Client: The target is an SRPBCC domain-containing protein from Brevibacterium, possibly just one domain of it: MPLNSLQATNSLLRLEWTVAVPPTRTWGLLTEETYLKQWLGKLEQGTVSPEGSFDVDHGDGYKCSSSVLGFATGRTLRYTWKFPDEPTTEVSWELSPVSEGTKLKLDHSGLSDLIDSYRDGWPVHLTYLEAAALGTPLPSTMFWNLHSTFARLSPEK

My starting design is this 66-residue minibinder: MKKVKIRRIGDDEFEIEIEGVSGFRVITMIRKSEDVYSFIVRDLDTGKVYLLIYYKDGTIEVEELQ

Predicted complex (target, then binder):
């Protein structure tokens, strides 16, 4: 089961996911333009690199701007997360090998009242990431439909 | 209307049969709650993608995503 755990409290979203490929491949999924466009969005400017900054278009010019805060190849990646109408938040990824592939840990902090949206959004993004890891990327047009379904299936608060 | 059978065979283990689909790959299985599981599957012959939802009471929802 890819999604191992998800906790959404006190402005912090914490998620663990088992990706069906080794850490070297999972690192590529998180950092390389050719893979990012299959699960997160189109890398419009910059690169995911040490001390770098980058923009990812999530569709129709809705861009997330990020500054890289931590970068340890194949192990940890940390960056800011800023959409035009949201506060600046922080995304942190940790990778470790497991027999099934990679244990991928996500921390998204500073979410405040955005936490419910990201609680349902990250599992959709990681579903796309898993499909990309398996070599069968999903069409981007399915994203919001899947997000709505995941929101419907989430437990009541 | 596709007929789908999902049988729980363990804690997080399921057997899935999709009418007219001889081979498929499970892309993800996600436990949404103690009572609800979702599956994204791709038919290996046609490339069609299905969202399957299994409820603890045995109810199953099916949606073709593509």
């Amino acid at each position: 089961m890819p999604l191992n755990s998800l906790q959404a409290t006190n402005s912090l979203l914490r998620l663990e996911w088992t990706v069906a490929v080794p850490p070297t491949r999972t690192w590529g999924l998180l950092t390389e333009e050719t893979y990012l466009k299959q699960w997160l969005g189109k890398l419009e400017q910059g690169t995911v690199s040490p001390e770098g900054s980058f923009d990812v278009d999530h569709g129709d010019g809705y861009k997330c701007s990020s500054s890289v805060l931590g970068f340890a190849t194949g192990r940890t990646l940390r960056y800011t997360w800023k959409f035009p109408d949201e506060p600046t938040t922080e995304v942190s990824w940790e990778l470790s090998p497991v027999s099934e592939g990679t244990k991928l840990k996500l921390d998204h902090s500073g979410l405040s009242d955005l936490i419910d949206s990201y609680r349902d959004g990250w599992p959709v993004h990681l579903t796309y990431l898993e499909a990309a890891a398996l070599g069968t990327p999903l069409p981007s047009t399915m994203f919001w439909n899947l997000h709505s379904t995941f929101a419907r299936l989430s437990p009541e608060k | 209307m596709k007929k789908v059978k999902i049988r729980r065979i363990g804690d997080d283990e399921f057997e899935i049969e999709i009418e007219g689909v001889s081979g498929f790959r499970v892309i993800t299985m996600i436990r949404k709650s103690e009572d609800v599981y979702s599956f994204i599957v791709r038919d290996l012959d046609t490339g069609k993608v299905y969202l399957l939802i299994y409820y603890k009471d045995g109810t199953i929802e099916v949606e073709e995503l593509q």

Where do they meet?

Consultant: The binder lays its strands across a largely hydrophobic, helical surface of the target, including Thr127, Leu146, Phe150 and Leu153. It also reaches the target's Trp17, N-terminus and loop around Thr136. All structures and outcomes here are computed, not measured, and may be mistaken.

Client: Would K32E with V49T be a step backward for this binder?

Consultant: Yes, predicted binding worsens sharply. In the parent, our best design so far, Lys32 rests on the target's Phe150 and Leu153, and Val49 on its Leu138. The variant has no reliable placement. A carboxylate and a hydroxyl may both suit these greasy surfaces poorly, but I can't separate their effects.

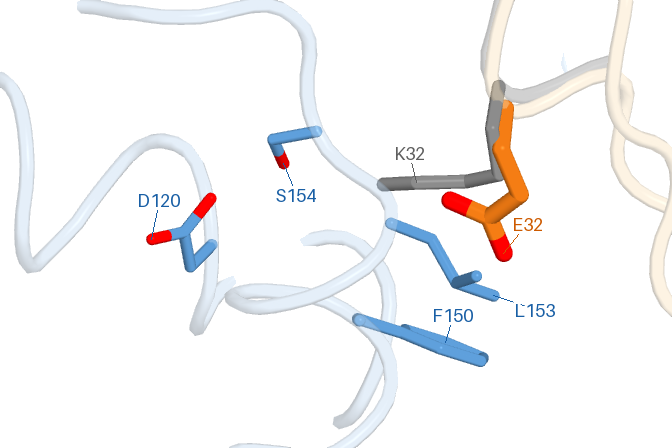
K32E beside the target's Asp120, Phe150, Leu153 and Ser154, with the old side chain gray, the new one orange and target residues blue. In every panel, a dashed line is a polar contact in that particular model; the text goes by what most predictions agree on, which may be fewer bonds.

Client: Does D12I strengthen or weaken the complex?

Consultant: Weakens it, in the prediction. The binder's Asp12 lies against the target's Met1, which isoleucine only grazes. Aspartate may be better suited to this binder loop.

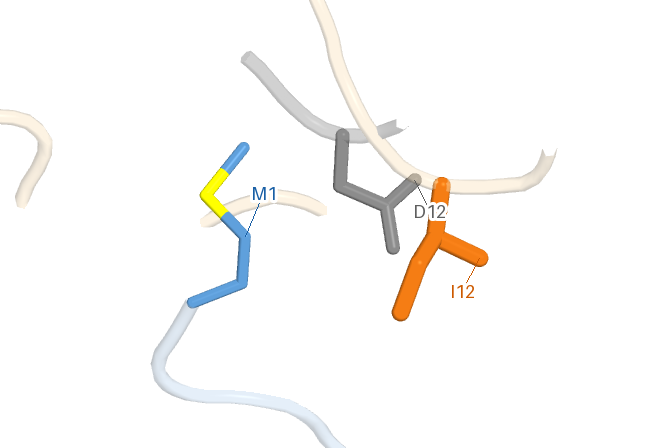
D12I with the target's Met1.

Client: Rate K32F as positive, negative or null for affinity.

Consultant: Positive, most likely. Phe32, on the binder's third strand, meets the target's Phe150 and Leu153 as lysine does, and an aromatic ring probably covers them better. The binder's Ile40 also gains the target's Thr127, and Val49 its Met142. This becomes the parent.

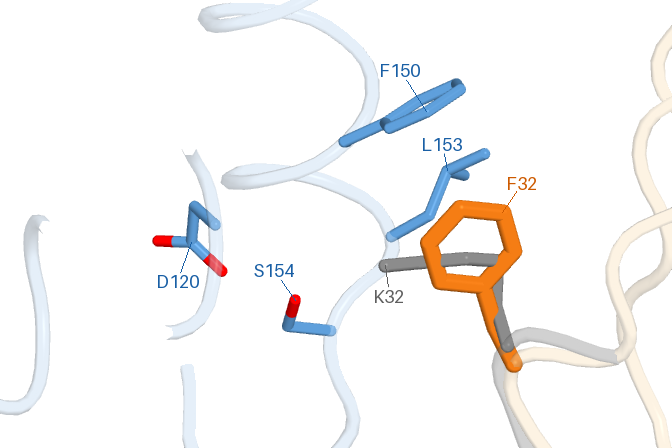
K32F near the target's Phe150, Leu153 and Ser154.

Client: Would D12I plus F32L set us back?

Consultant: Yes, a long way, by prediction. Ile12 contacts the target's Met1, and Leu32 keeps its Phe150 and Leu153. The binder's Ser33 gains the target's Pro155, but Ile40 leaves its Leu146 and Tyr55 loses a hydrogen bond to its Arg152. D12I alone is unfavorable on the earlier parent, so I can't blame just the missing ring.

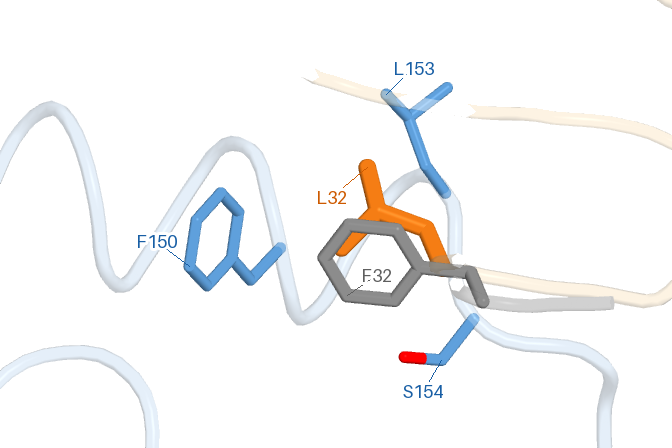
F32L beside the target's Phe150, Leu153 and Ser154.

Client: Do M29H and L65I tighten or loosen the complex?

Consultant: They are expected to loosen it. On the binder's third strand, His29 keeps methionine's contact with the target's Met1 and adds Pro2, while Ile65 in the tail stays on the target's Met142. However, the binder's Thr28 and Ile40 lose the target's Trp17 and Thr127 respectively. Either swap might disturb the fit.

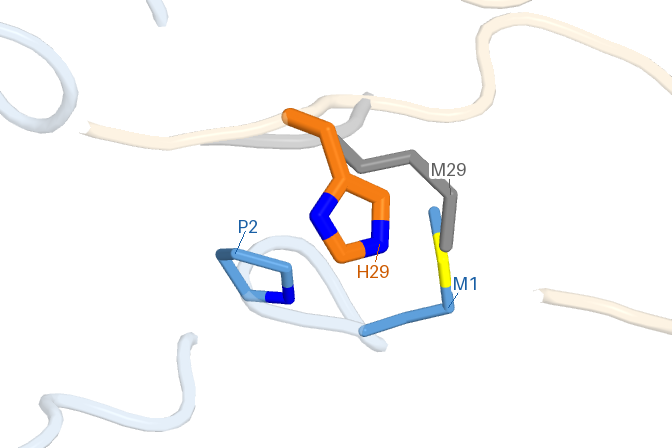
M29H with the target's Met1 and Pro2.

Client: How do you rate F32Q with L65V?

Consultant: Negative for predicted affinity. Val65 still reaches the target's Met142, but Gln32 holds only its Leu153 and gives up Phe150. The binder's Arg25 gains the target's Leu134, while Thr28 loses its Glu130 and Tyr55 the bond to Arg152. An amide plausibly covers this hydrophobic patch less well, though valine may contribute.

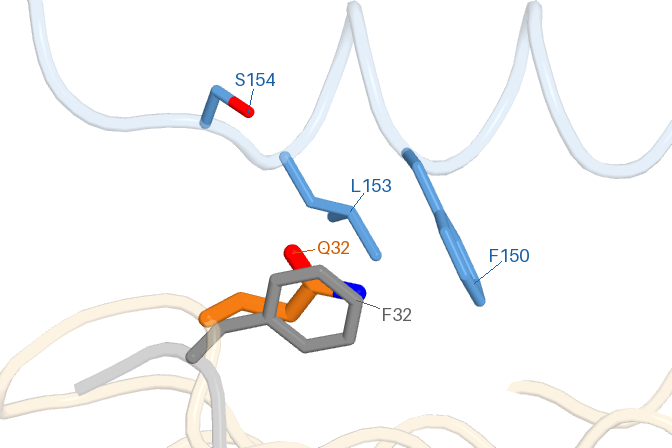
F32Q near the target's Phe150, Leu153 and Ser154.

Client: Would E61K and E63P be a step backward?

Consultant: No, more like standing still, as modelled. On the binder's sixth strand, Glu61 forms a salt bridge with the target's Arg152, and Glu63 a hydrogen bond with its Asn145. Neither replacement holds a lasting contact, and the Tyr55 bond and Ile40's contact with the target's Thr127 also go. The binder's Leu65 gains a backbone hydrogen bond to Asn145, which may compensate. The parent stays.

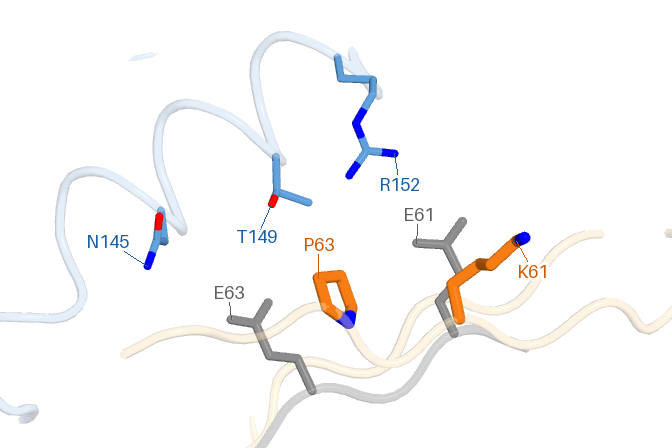
E61K and E63P with the target's Asn145, Thr149 and Arg152.

Client: Does I30L strengthen or weaken binding?

Consultant: Neither, the prediction suggests. Both side chains nestle from the third strand against the target's Leu3, Trp17 and Phe150, so this hydrophobic spot seems to accept either shape. We keep Ile30.

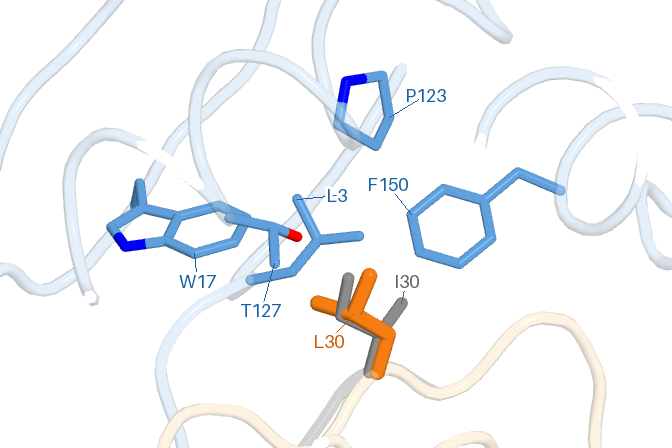
I30L among the target's Leu3, Trp17, Thr127 and Phe150.

Client: Rate I40K together with Q66G.

Consultant: Strongly negative, most likely. Ile40, on the binder's fourth strand, sits against the target's Thr127 and Leu146, whereas the terminal Gln66 only brushes its Pro139 and Met142. The variant finds no convincing binding position. I suspect the cost of burying lysine's charge, but this round doesn't isolate it.

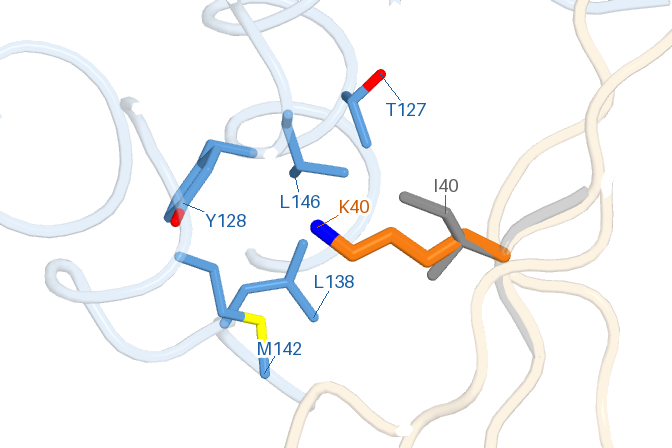
I40K laid onto the parent's pose, near the target's Thr127, Met142 and Leu146.

Client: Would T28A cost us ground?

Consultant: No, predicted binding holds about level. The binder's Thr28 touches the target's Pro2, Trp17, Thr127 and Glu130; alanine keeps just Trp17 and Thr127. Meanwhile the binder's Arg25 gains the target's Leu134, Ile27 gains its Glu130, and Ile40 trades its Leu146 for Phe150. Gains and losses may cancel, and the parent is unchanged.

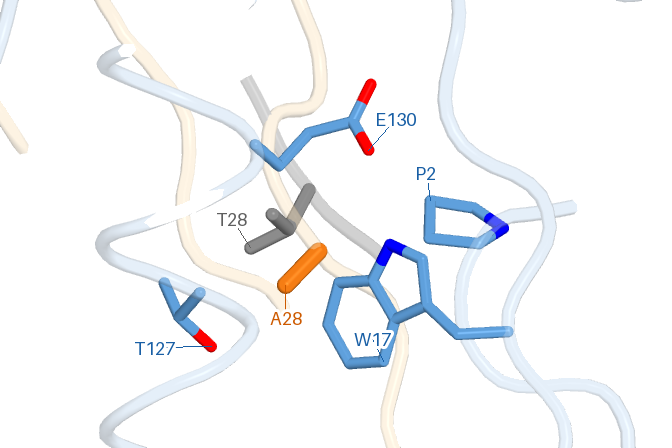
T28A with the target's Pro2, Trp17, Thr127 and Glu130.

Client: Does L51Q strengthen or weaken the complex?

Consultant: Weakens it, computationally. Gln51, on the fifth strand, lies on the target's Thr149 as leucine does, but the binder's Ile40 loses the target's Thr127 and Leu146. In this parent, glutamine appears to unsettle the neighboring packing.

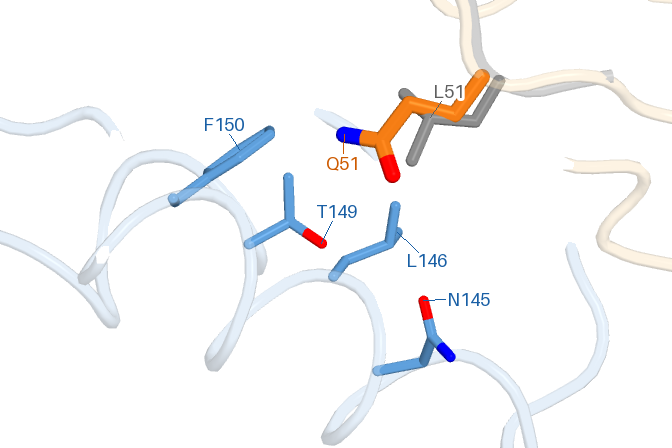
L51Q near the target's Asn145, Leu146, Thr149 and Phe150.

Client: Positive, negative or null for I53L with E61L?

Consultant: Negative, most likely. The binder's Leu53 keeps the target's Leu153, but Leu61 can't form the salt bridge. The binder's Val36 also loses Leu153, Ile40 loses the target's Thr127, and Tyr55 its bond to Arg152. Since the bridge disappears without net cost in the E61K round, leucine's shape at 53 is a suspect, though an unproven one.

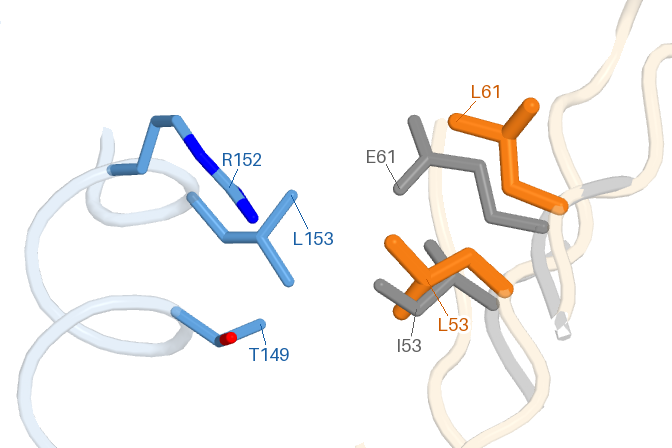
I53L and E61L beside the target's Thr149, Arg152 and Leu153.

Client: Would combining T28A and L51Q be a step backward?

Consultant: No, a predicted step forward, although separately one is neutral and the other harmful. Ala28 again keeps the target's Trp17 and Thr127, and Gln51 its Thr149. This time the binder's Ile40 keeps its partners, while Ile27 gains the target's Thr127 and Glu130, and Arg25 its Leu134. Perhaps the smaller alanine lets the sheet settle in a way that accommodates glutamine. Both swaps enter the parent.

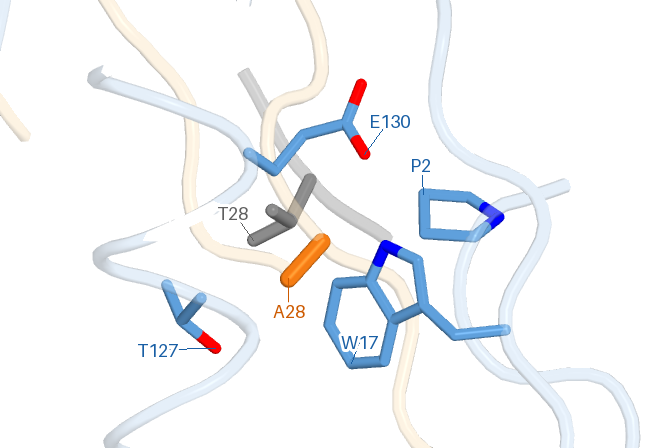
T28A near the target's Pro2, Trp17, Thr127 and Glu130.

Client: Does R42Y firm up or weaken the complex?

Consultant: It is predicted to weaken it greatly. From the binder's fourth strand, Arg42 hydrogen-bonds to the target's Thr136, including its backbone. Tyrosine still leans on Thr136 but makes no such bonds, and the binder's Ile27 loses the target's Thr127. That loop probably needs arginine's flexible reach and hydrogen-bond donors.

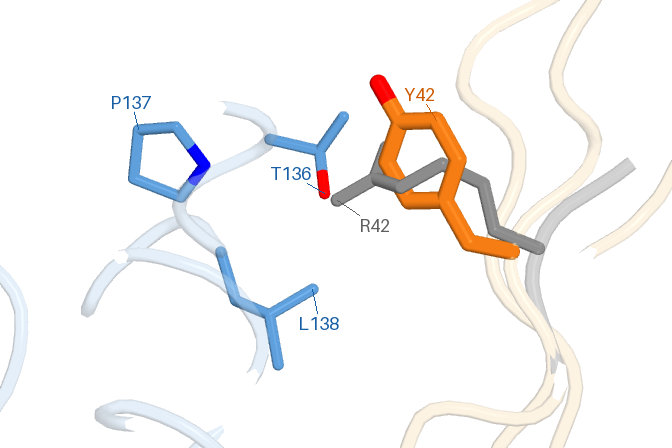
R42Y beside the target's Thr136, Pro137 and Leu138.

Client: Rate I53V for affinity.

Consultant: Positive, most likely. Valine keeps the fifth strand's contact with the target's Leu153, and the binder's Ile40 gains the target's Phe150. A shorter side chain that is still beta-branched may let the surfaces sit closer. Val53 carries forward.

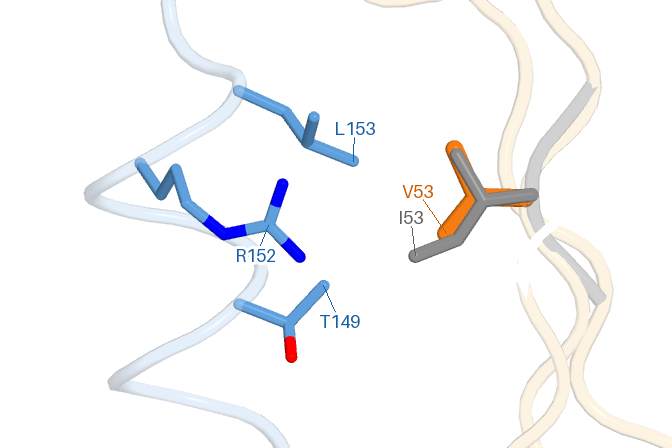
I53V with the target's Thr149, Arg152 and Leu153.

Client: Would R25Q and R31P be a setback?

Consultant: No, an advance in predicted binding. Gln25 rests on the target's Leu134 as arginine does, and Pro31 sits against its Leu3, which Arg31 hardly reaches. Proline's nonpolar ring may suit that leucine, or shedding positive charge from the third strand may help. I can't divide the credit, and both join the parent.

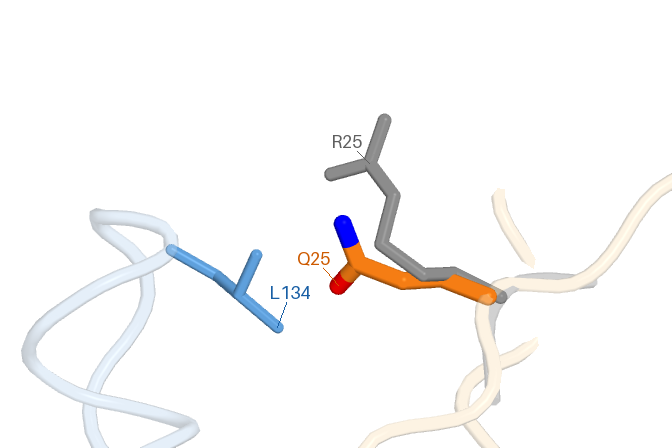
R25Q next to the target's Leu134.

Client: Do I27R and L65M strengthen or weaken the complex?

Consultant: They weaken it severely, by prediction. The binder's Ile27 lies on the target's Glu130 and Ala131, and Leu65 on its Met142 and Leu146. With the swaps, no dependable arrangement emerges. Arginine may be too bulky and charged to lie against that helix, even with a glutamate nearby, but methionine could share the blame.

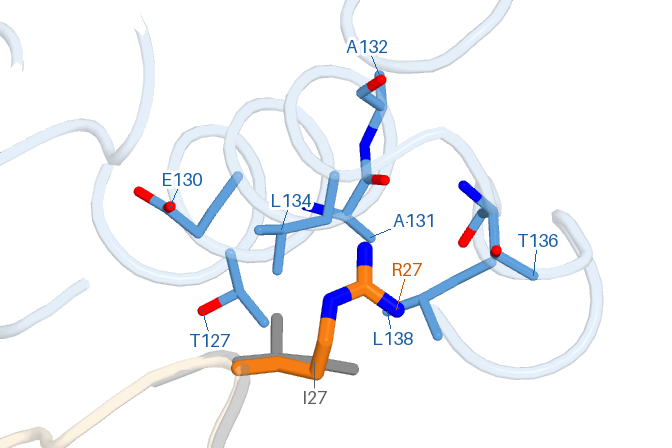
I27R laid onto the parent's pose, near the target's Thr127, Glu130, Ala131 and Leu134.

Client: Which design comes out best?

Consultant: The one carrying R25Q, T28A, R31P, K32F, L51Q and I53V: MKKVKIRRIGDDEFEIEIEGVSGFQVIAMIPFSEDVYSFIVRDLDTGKVYQLVYYKDGTIEVEELQ

It is predicted to bind far better than the start, with a confidently modelled interface. There, the binder's Gln51 hydrogen-bonds to the target's Thr149, and Met29 makes a backbone-to-backbone hydrogen bond with the target's Leu3.

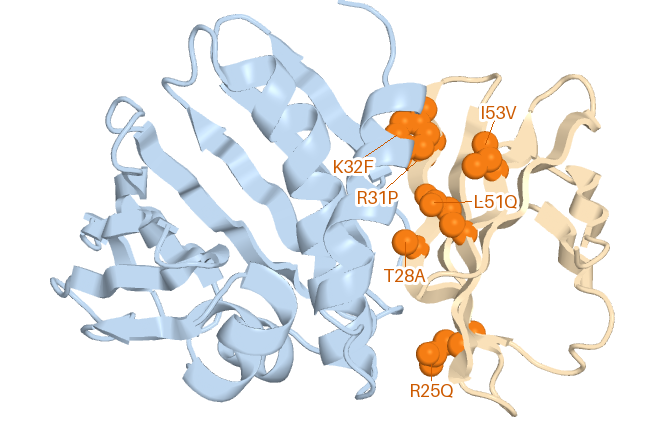
The final complex, target pale blue and binder pale orange, with side chains that differ from the start as orange spheres.

Client: So what does this target want from a binder?

Consultant: The predictions favor a snug, mostly hydrophobic sheet. That means phenylalanine at binder position 32 against the target's Phe150 and Leu153, isoleucine or leucine at 30 against its Leu3 and Trp17, and compact valine at 53 against its Leu153. Ile27 and Ile40 stay on the target's helices, with Val49 and Leu65 on its Met142.

Among polar contacts, they favor Arg42 bonding to the target's Thr136, while Glu61's salt bridge looks more negotiable. They support Gln51 only alongside Ala28, and Gln25 and Pro31 are tried only as a pair.

They argue against isoleucine at 12, tyrosine at 42 and Gln51 without Ala28. New charges at 27 or 40, and glutamate or glutamine at 32, also look best avoided, though that evidence comes entirely from paired swaps.